Mutating a minibinder against a Falkowbacteria deaminase domain protein

The target was a CMP/dCMP-type deaminase domain-containing protein from Candidatus Falkowbacteria, and the sequence used may be one domain of it. Its binding site combined loops, which offered both hydrophobic side chains and exposed backbone, with a helical surface of nonpolar and long charged residues.

Target sequence: MPKQKDDLPQYPHLPIDRKFNFVELYDQWMTEARKASEDRVVCSWWPTGAVLVKDNKIIGRGSNGGRFVPLCPRYLNNCPTGTGYEYCTAECQQTSHAEVSAINDAIALGNSPENADLYLFGHWWACESCWEHIIKHKVKNVFLVRNAHKIFTREKRVQLMEEIKNRLEKKELLRPMDIYWDVK

Starting minibinder, 90 residues: QKFDKNDPAALLKYIKDRLTAALKDIIEVVSPESKKKFQDFLDKLQNIKTKDDLHELIDEMKKFLNSLSADERFLAMNYFIYHFYKQDKQ

Here is the predicted structure of the unmutated complex.
């Protein structure tokens, strides 16, 4: 699909025989992953959602939920990307990230994750334990938004909040997807 | 940062101040029905003096947030994120 070399980041973790695949922001399944992050209260610092798709239907949905902690302790302690997740367990009581949550949801519903495609919205990489879970359950592909590493940044989140505030003051309907969009 | 994050009283005050600012914005943009409930949270927040009581109030807010429409929940959560993360640059 990609006909040109993407400007890919160095991922904090990526298994040797695995890669990320990319879809556009408004891809139908990526839209469902975004909705999974909006269906309930999720992580305040880095809202994420995921769906597991097999045979052209969603077989599981997940998000990075847990205790609502408005001030993320990773943020407060300036944890570098890929570090400080012990705070998520201890303070936020998160039992799983969005990708693991979606896989576990599929299993709980009686669906096999094997050969399914995982769509992850709100983040640009998956941690080592999430990849271990993905591989263990033989998930086929993992999809991110194209240029996710440029979209899901702290600066873009600040811009998002200011744009949301401005549009809401004008009483405009706001769709979140219109804001997480292009990185130029 | 403008507070000592290792001082429990300072951290509590910081969190209360950010929640207060967020709730004030949220109240202005939600339905009248939701506004009343968010106002109740804002009023209760002013009387919180301990970390445990704050956590209990936040847990109640989570339940209410989960009962909202996706649109109103999206608005509220993004105001919380905005006020907690918007400015701490240097």
């Amino acid at each position: 699909m990609p006909k040109q070399k993407d400007d890919l980041p160095q991922y904090p973790h990526l298994p040797i025989d695995r890669k990320f695949n990319f879809v556009e922001l408004y891809d139908q399944w990526m839209t469902e992953a975004r909705k999974a992050s909006e269906d309930r209260v999720v992580c305040s610092w880095w809202p994420t959602g995921a769906v597991l798709v097999k045979d052209n239907k969603i077989i599981g949905r997940g998000s990075n939920g847990g205790r609502f902690v408005p001030l993320c302790p990773r943020y407060l302690n300036n944890c570098p990307t890929g570090t400080g997740y012990e705070y998520c367990t201890a303070e936020c009581q998160q039992t799983s990230h969005a990708e693991v949550s979606a896989i576990n949801d599929a299993i709980a519903l009686g669906n096999s994750p094997e050969n399914a495609d995982l769509y992850l919205f709100g983040h640009w990489w998956a941690c080592e334990s999430c990849w271990e879970h993905i591989i263990k359950h033989k998930v086929k592909n993992v999809f991110l938004v194209r240029n996710a590493h440029k979209i899901f940044t702290r600066e873009k989140r600040v811009q998002l909040m200011e744009e949301i505030k401005n549009r809401l003051e004008k009483k405009e309907l706001l769709r979140p997807m219109d804001i997480y969009w292009d990185v130029k | 940062q403008k507070f000592d994050k290792n001082d429990p009283a300072a951290l509590l005050k910081y969190i209360k101040d950010r929640l207060t600012a967020a709730l004030k914005d949220i109240i202005e943009v939600v339905s009248p029905e939701s506004k009343k409930k968010f106002q109740d949270f804002l009023d209760k927040l002013q009387n919180i003096k301990t970390k445990d009581d704050l956590h209990e109030l936040i847990d109640e807010m989570k339940k209410f947030l989960n009962s909202l429409s996706a649109d109103e929940r999206f608005l509220a959560m993004n105001y919380f994120i905005y006020h907690f993360y918007k400015q701490d640059k240097q």

All structures and outcomes described here were predicted by computation, and none came from an experiment.

In the starting model, binder helix 3 lay against the target loops carrying Val41, Arg67 and Phe68, while helix 1 touched target Pro70 and Leu71. Binder helix 4 reached both these loops and the target helix bearing Ile164, Lys165 and Leu168. Each mutant carried one mutation in the binder, made on the best design so far.

Carrying tyrosine 82 to proline, the binder was predicted to bind less well than the starting design. Tyr82, in helix 4, had rested against target Glu162 and Lys165, and the mutant could not be placed reliably on the target. Proline lacks the backbone NH that a helix uses for hydrogen bonding, so it probably distorted the helix as well as removing the aromatic ring.

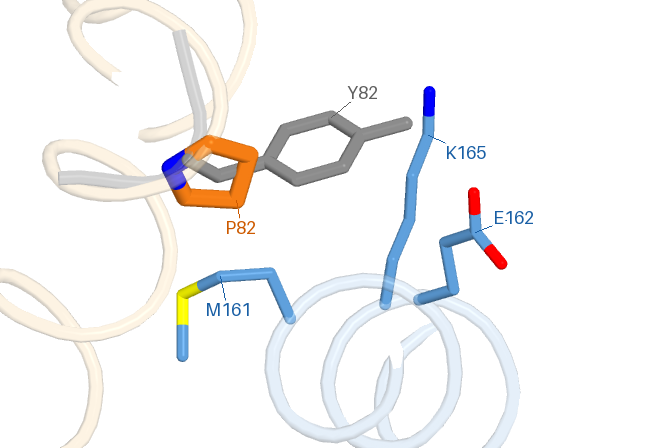
Tyrosine 82 to proline, laid onto the earlier pose, with the old side chain gray, the new one orange, and target Met161, Glu162 and Lys165 blue. Here and below, any dashes link polar atoms that lie close in one sampled model; a bond that most other predictions lack is treated as absent in the text.

After lysine 5 to valine, the binder showed a loss in predicted affinity. Lys5, in a loop near the binder's N terminus, had touched target Leu76 and hydrogen bonded to its backbone. The short, branched valine may have suited this loop poorly, but the mutant's pose was too uncertain to identify a cause.

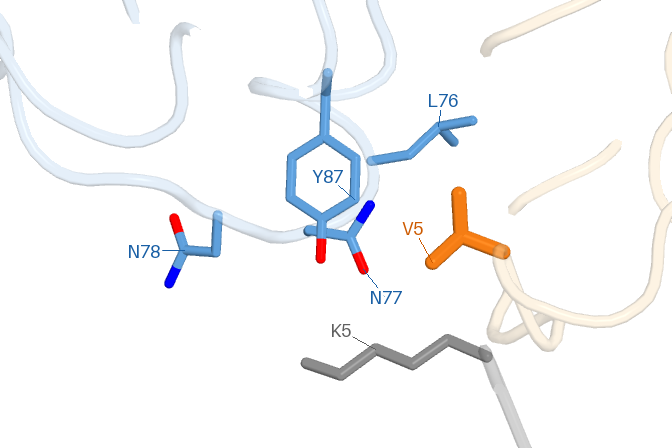
Lysine 5 to valine, with target Leu76, Asn77 and Asn78.

The mutant bearing tyrosine 85 to phenylalanine underperformed the starting design in the predictions. Tyr85, in helix 4, had nestled against target Trp45, Cys72 and Tyr75 and hydrogen bonded to the backbone of Pro70 and Cys72. No dependable pose emerged for the mutant. Phenylalanine keeps the ring and lacks only the hydroxyl, which suggested that this group's hydrogen bonds mattered.

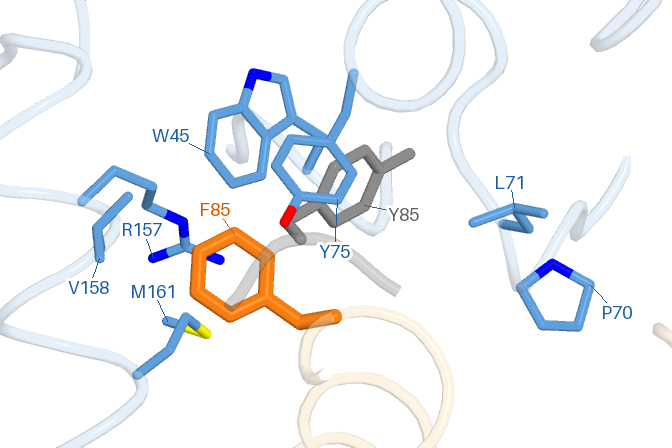
Tyrosine 85 to phenylalanine, with target Trp45, Pro70, Leu71 and Tyr75.

With leucine 19 changed to histidine, modelled binding was impaired. Leu19, in helix 1, had lain against target Pro70, whereas the mutant's placement was uncertain. The more polar histidine was probably a poorer partner for the hydrocarbon ring of proline.

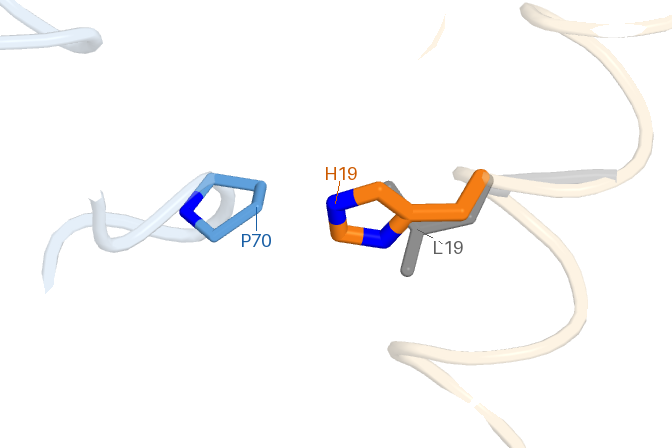
Leucine 19 to histidine, laid onto the earlier pose beside target Pro70.

Mutating aspartate 88 to tyrosine brought a drop in computed affinity. Asp88, in the loop after helix 4, had made no consistent contact with the target in the starting design, and the mutant gave no trustworthy pose. These contacts did not explain the loss.

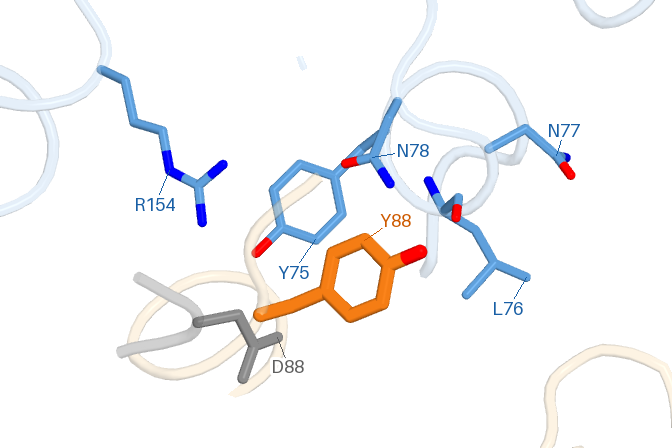
Aspartate 88 to tyrosine, laid onto the earlier pose, with target Tyr75, Leu76 and Arg154.

The binder bearing phenylalanine 3 to tyrosine was predicted to fare worse than the starting design. Phe3, in the N-terminal loop, had only grazed target Leu76, and the mutant's position was unresolved. So faint a contact offered little explanation for the cost of an added hydroxyl.

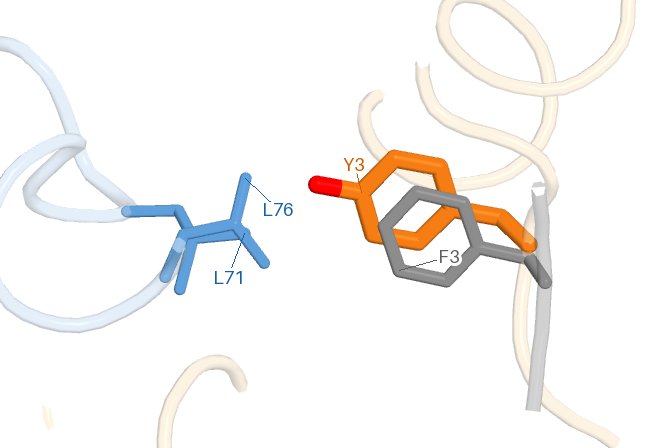
Phenylalanine 3 to tyrosine, with target Leu71 and Leu76.

Carrying phenylalanine 80 to glutamate, the binder was weakened in predicted binding. Phe80, in helix 4, had met target Phe68, and no convincing complex was found with glutamate there. The mutation probably both removed a hydrophobic contact and put a charge where shedding water would be costly.

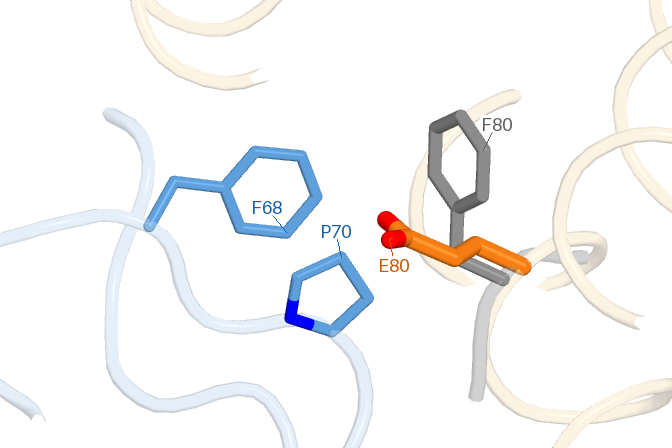
Phenylalanine 80 to glutamate, laid onto the earlier pose, with target Phe68 and Pro70.

After tyrosine 85 to methionine, expected affinity fell below that of the starting design. The mutant lacked a well-defined pose. Methionine is hydrophobic and flexible, but it presumably replaced neither the flat ring against target Trp45 and Tyr75 nor the hydroxyl's bonds to the target backbone.

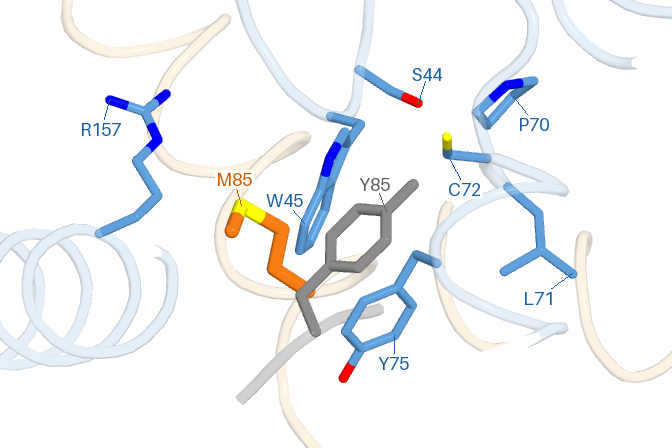
Tyrosine 85 to methionine, with target Trp45, Pro70, Cys72 and Tyr75.

The mutant bearing aspartate 25 to leucine fell short of the starting design in modelled binding. Asp25, in helix 1, had no lasting partner on the target, and the mutant could not be positioned with confidence. The contacts left the result unexplained, although a residue away from an interface can still affect a binder's own fold.

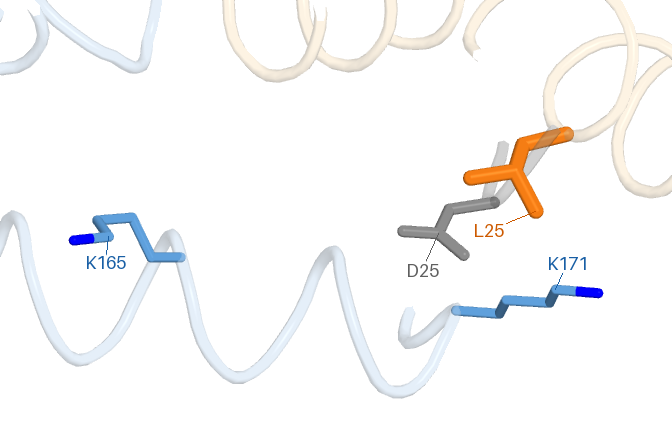
Aspartate 25 to leucine, with target Lys165 and Lys171.

With isoleucine 81 changed to methionine, predicted binding improved over the starting design. Ile81, in helix 4, had touched target Ser44, whereas Met81 reached target Met161, and binder Gln87 gained a contact with target Val158. The longer, unbranched side chain seemed to have found a more suitable nonpolar partner. This mutant became the best design so far, and Met81 was carried forward.

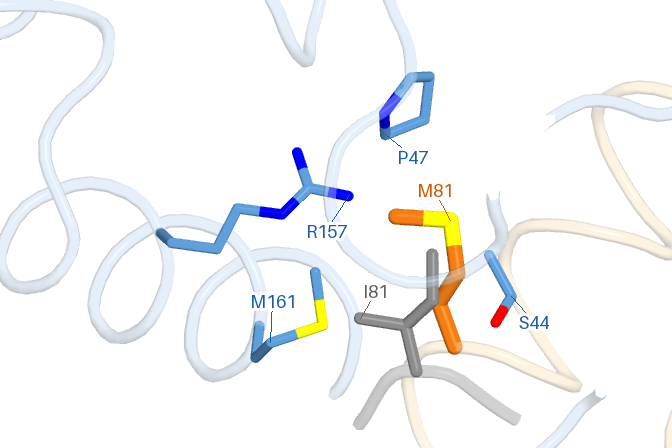
Isoleucine 81 to methionine, with target Ser44, Pro47, Arg157 and Met161.

After leucine 65 to threonine, the binder lost predicted affinity relative to the best design so far. Leu65, in helix 3, had sat against target Val41 and Phe68, and the mutant had no reliable placement. Threonine is shorter, more polar and less favorable in helices, so it probably covered this hydrophobic patch less well.

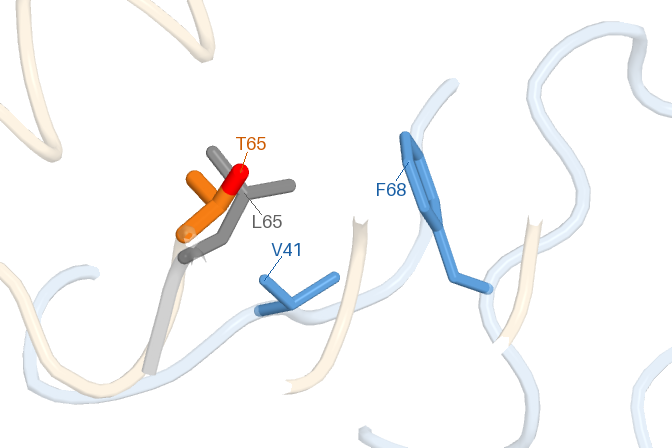
Leucine 65 to threonine, laid onto the earlier pose, with target Val41 and Phe68.

The binder bearing methionine 77 to leucine performed about like the best design so far in the predictions. Either side chain at this helix 4 position contacted target Val41 and Phe68, although the mutant lost the contact between binder Gln87 and target Val158. The patch apparently accepted another nonpolar residue of similar size. With no clear gain, Met77 stayed.

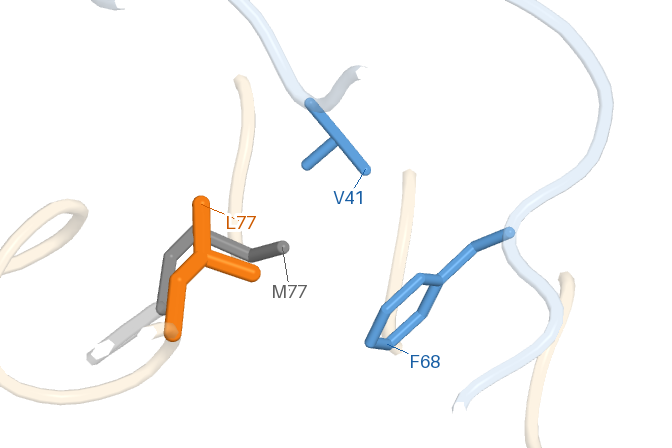
Methionine 77 to leucine, with target Val41 and Phe68.

Carrying tyrosine 85 to isoleucine, the binder was severely impaired in computed binding. In the best design so far, Tyr85 had retained its original contacts, and also touched target Leu71 and hydrogen bonded to target Ser44. The mutant yielded no credible pose. Isoleucine has neither ring nor hydroxyl, and the losses with phenylalanine, methionine and isoleucine together suggested that this position needed a hydroxyl held at tyrosine's reach.

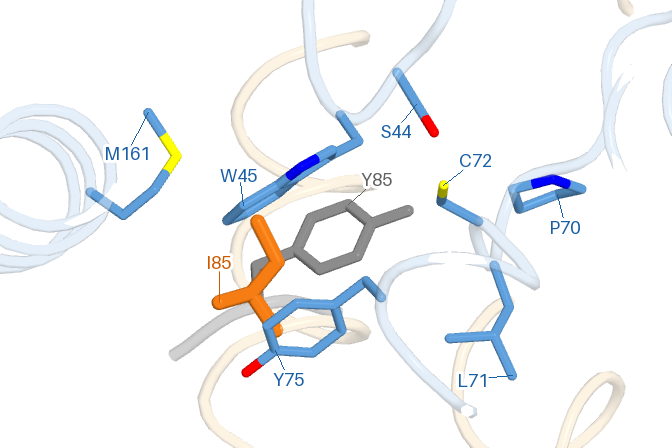
Tyrosine 85 to isoleucine, with target Ser44, Trp45, Pro70, Cys72 and Tyr75.

After lysine 62 to glutamine, the binder showed a large gain in predicted affinity over the best design so far. Lys62, in helix 3, had leaned on target Val41 and Phe68 and hydrogen bonded to the backbone of Gly66. Gln62 kept these interactions and added a contact with target Arg67 and a hydrogen bond to the backbone of Phe68. An amide can both donate and accept hydrogen bonds, while lysine's amine only donates, so glutamine probably matched the exposed backbone better. Removing a positive charge near target Arg67 may also have helped. The gain came even though binder His55 lost touch with target Arg67, and binder Gln87 with target Val158. Gln62 was carried forward alongside Met81.

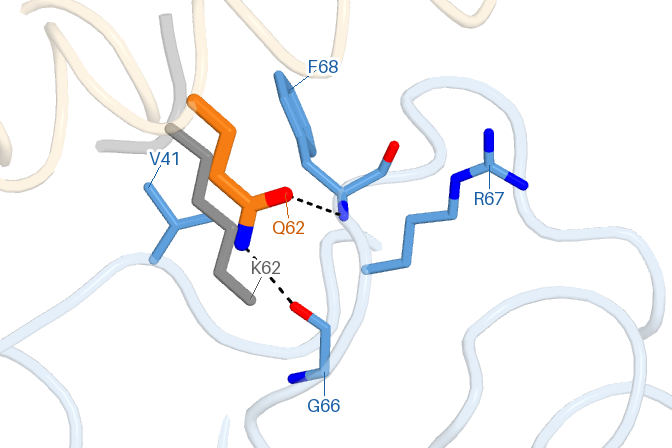
Lysine 62 to glutamine, with target Val41, Gly66, Arg67 and Phe68.

The mutant bearing asparagine 78 to phenylalanine was predicted to outperform the best design so far. Binder Asn78, in helix 4, had contacted only target Ile164, but Phe78 spread across Met161, Ile164, Lys165 and Leu168. These residues share one face of a target helix, where even lysine offers a stretch of hydrocarbon, and a broad ring probably covered that face better than a small polar amide. Phe78 was kept.

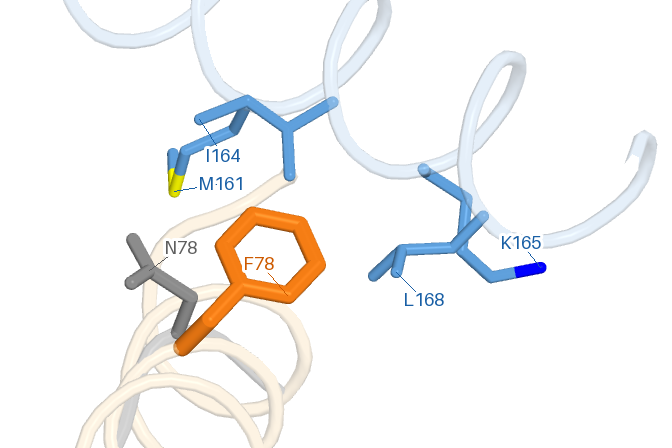
Asparagine 78 to phenylalanine, with target Met161, Ile164, Lys165 and Leu168.

With lysine 5 changed to proline, modelled binding was essentially unchanged from the best design so far. Pro5 still touched target Leu76 but lost the hydrogen bond to its backbone. That bond therefore seemed dispensable here, making it a doubtful explanation for the earlier loss with valine, although the two mutations were made on different designs. Lys5 was retained.

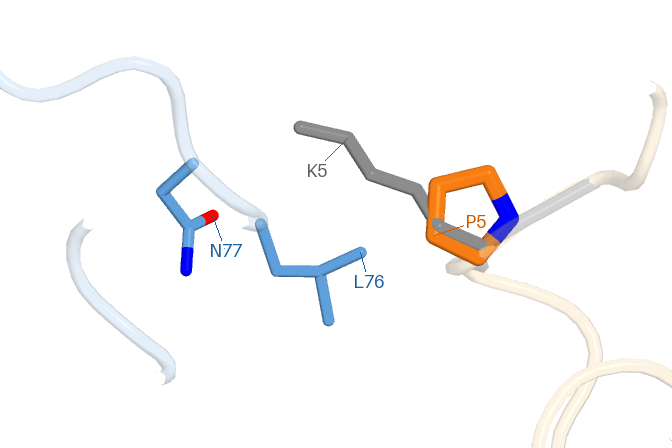
Lysine 5 to proline, with target Leu76 and Asn77.

The best design overall combined isoleucine 81 to methionine, lysine 62 to glutamine and asparagine 78 to phenylalanine. It was predicted to bind far better than the starting design, and its interface was modelled with confidence.

Final sequence: QKFDKNDPAALLKYIKDRLTAALKDIIEVVSPESKKKFQDFLDKLQNIKTKDDLHELIDEMQKFLNSLSADERFLAMFYFMYHFYKQDKQ

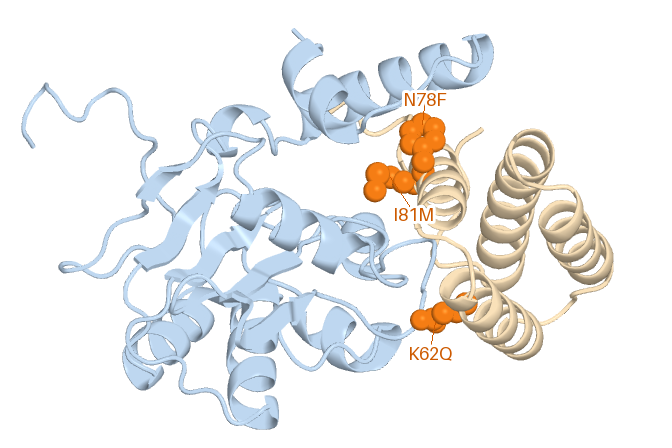
The final complex, with the target pale blue, the binder pale orange, and the side chains that differ from the start as orange spheres.

At the target loop from Gly66 to Phe68, the predictions favored a neutral amide able to hydrogen bond to the backbone, and binder Gln62 gave the largest gain. Around it they favored nonpolar cover for target Val41, Phe68 and Pro70, supplied by binder Leu19, Leu65, Phe80 and either methionine or leucine at position 77. At binder position 85 they preferred tyrosine to every replacement tried, with its ring against target Trp45 and Tyr75 and hydrogen bonds to Ser44 and the backbone of Pro70 and Cys72. Along the target helix from Met161 to Leu168, they favored hydrophobic side chains with breadth or reach, namely binder Phe78 and Met81.

The predictions disfavored polar or charged replacements at binder positions 19, 65 and 80, loss of the Tyr85 hydroxyl, and proline at position 82 within helix 4, although proline was tolerated in the loop at position 5. They also argued against assuming that peripheral residues were free to change, since Tyr3, Val5, Leu25 and Tyr88 in the binder each lowered predicted binding.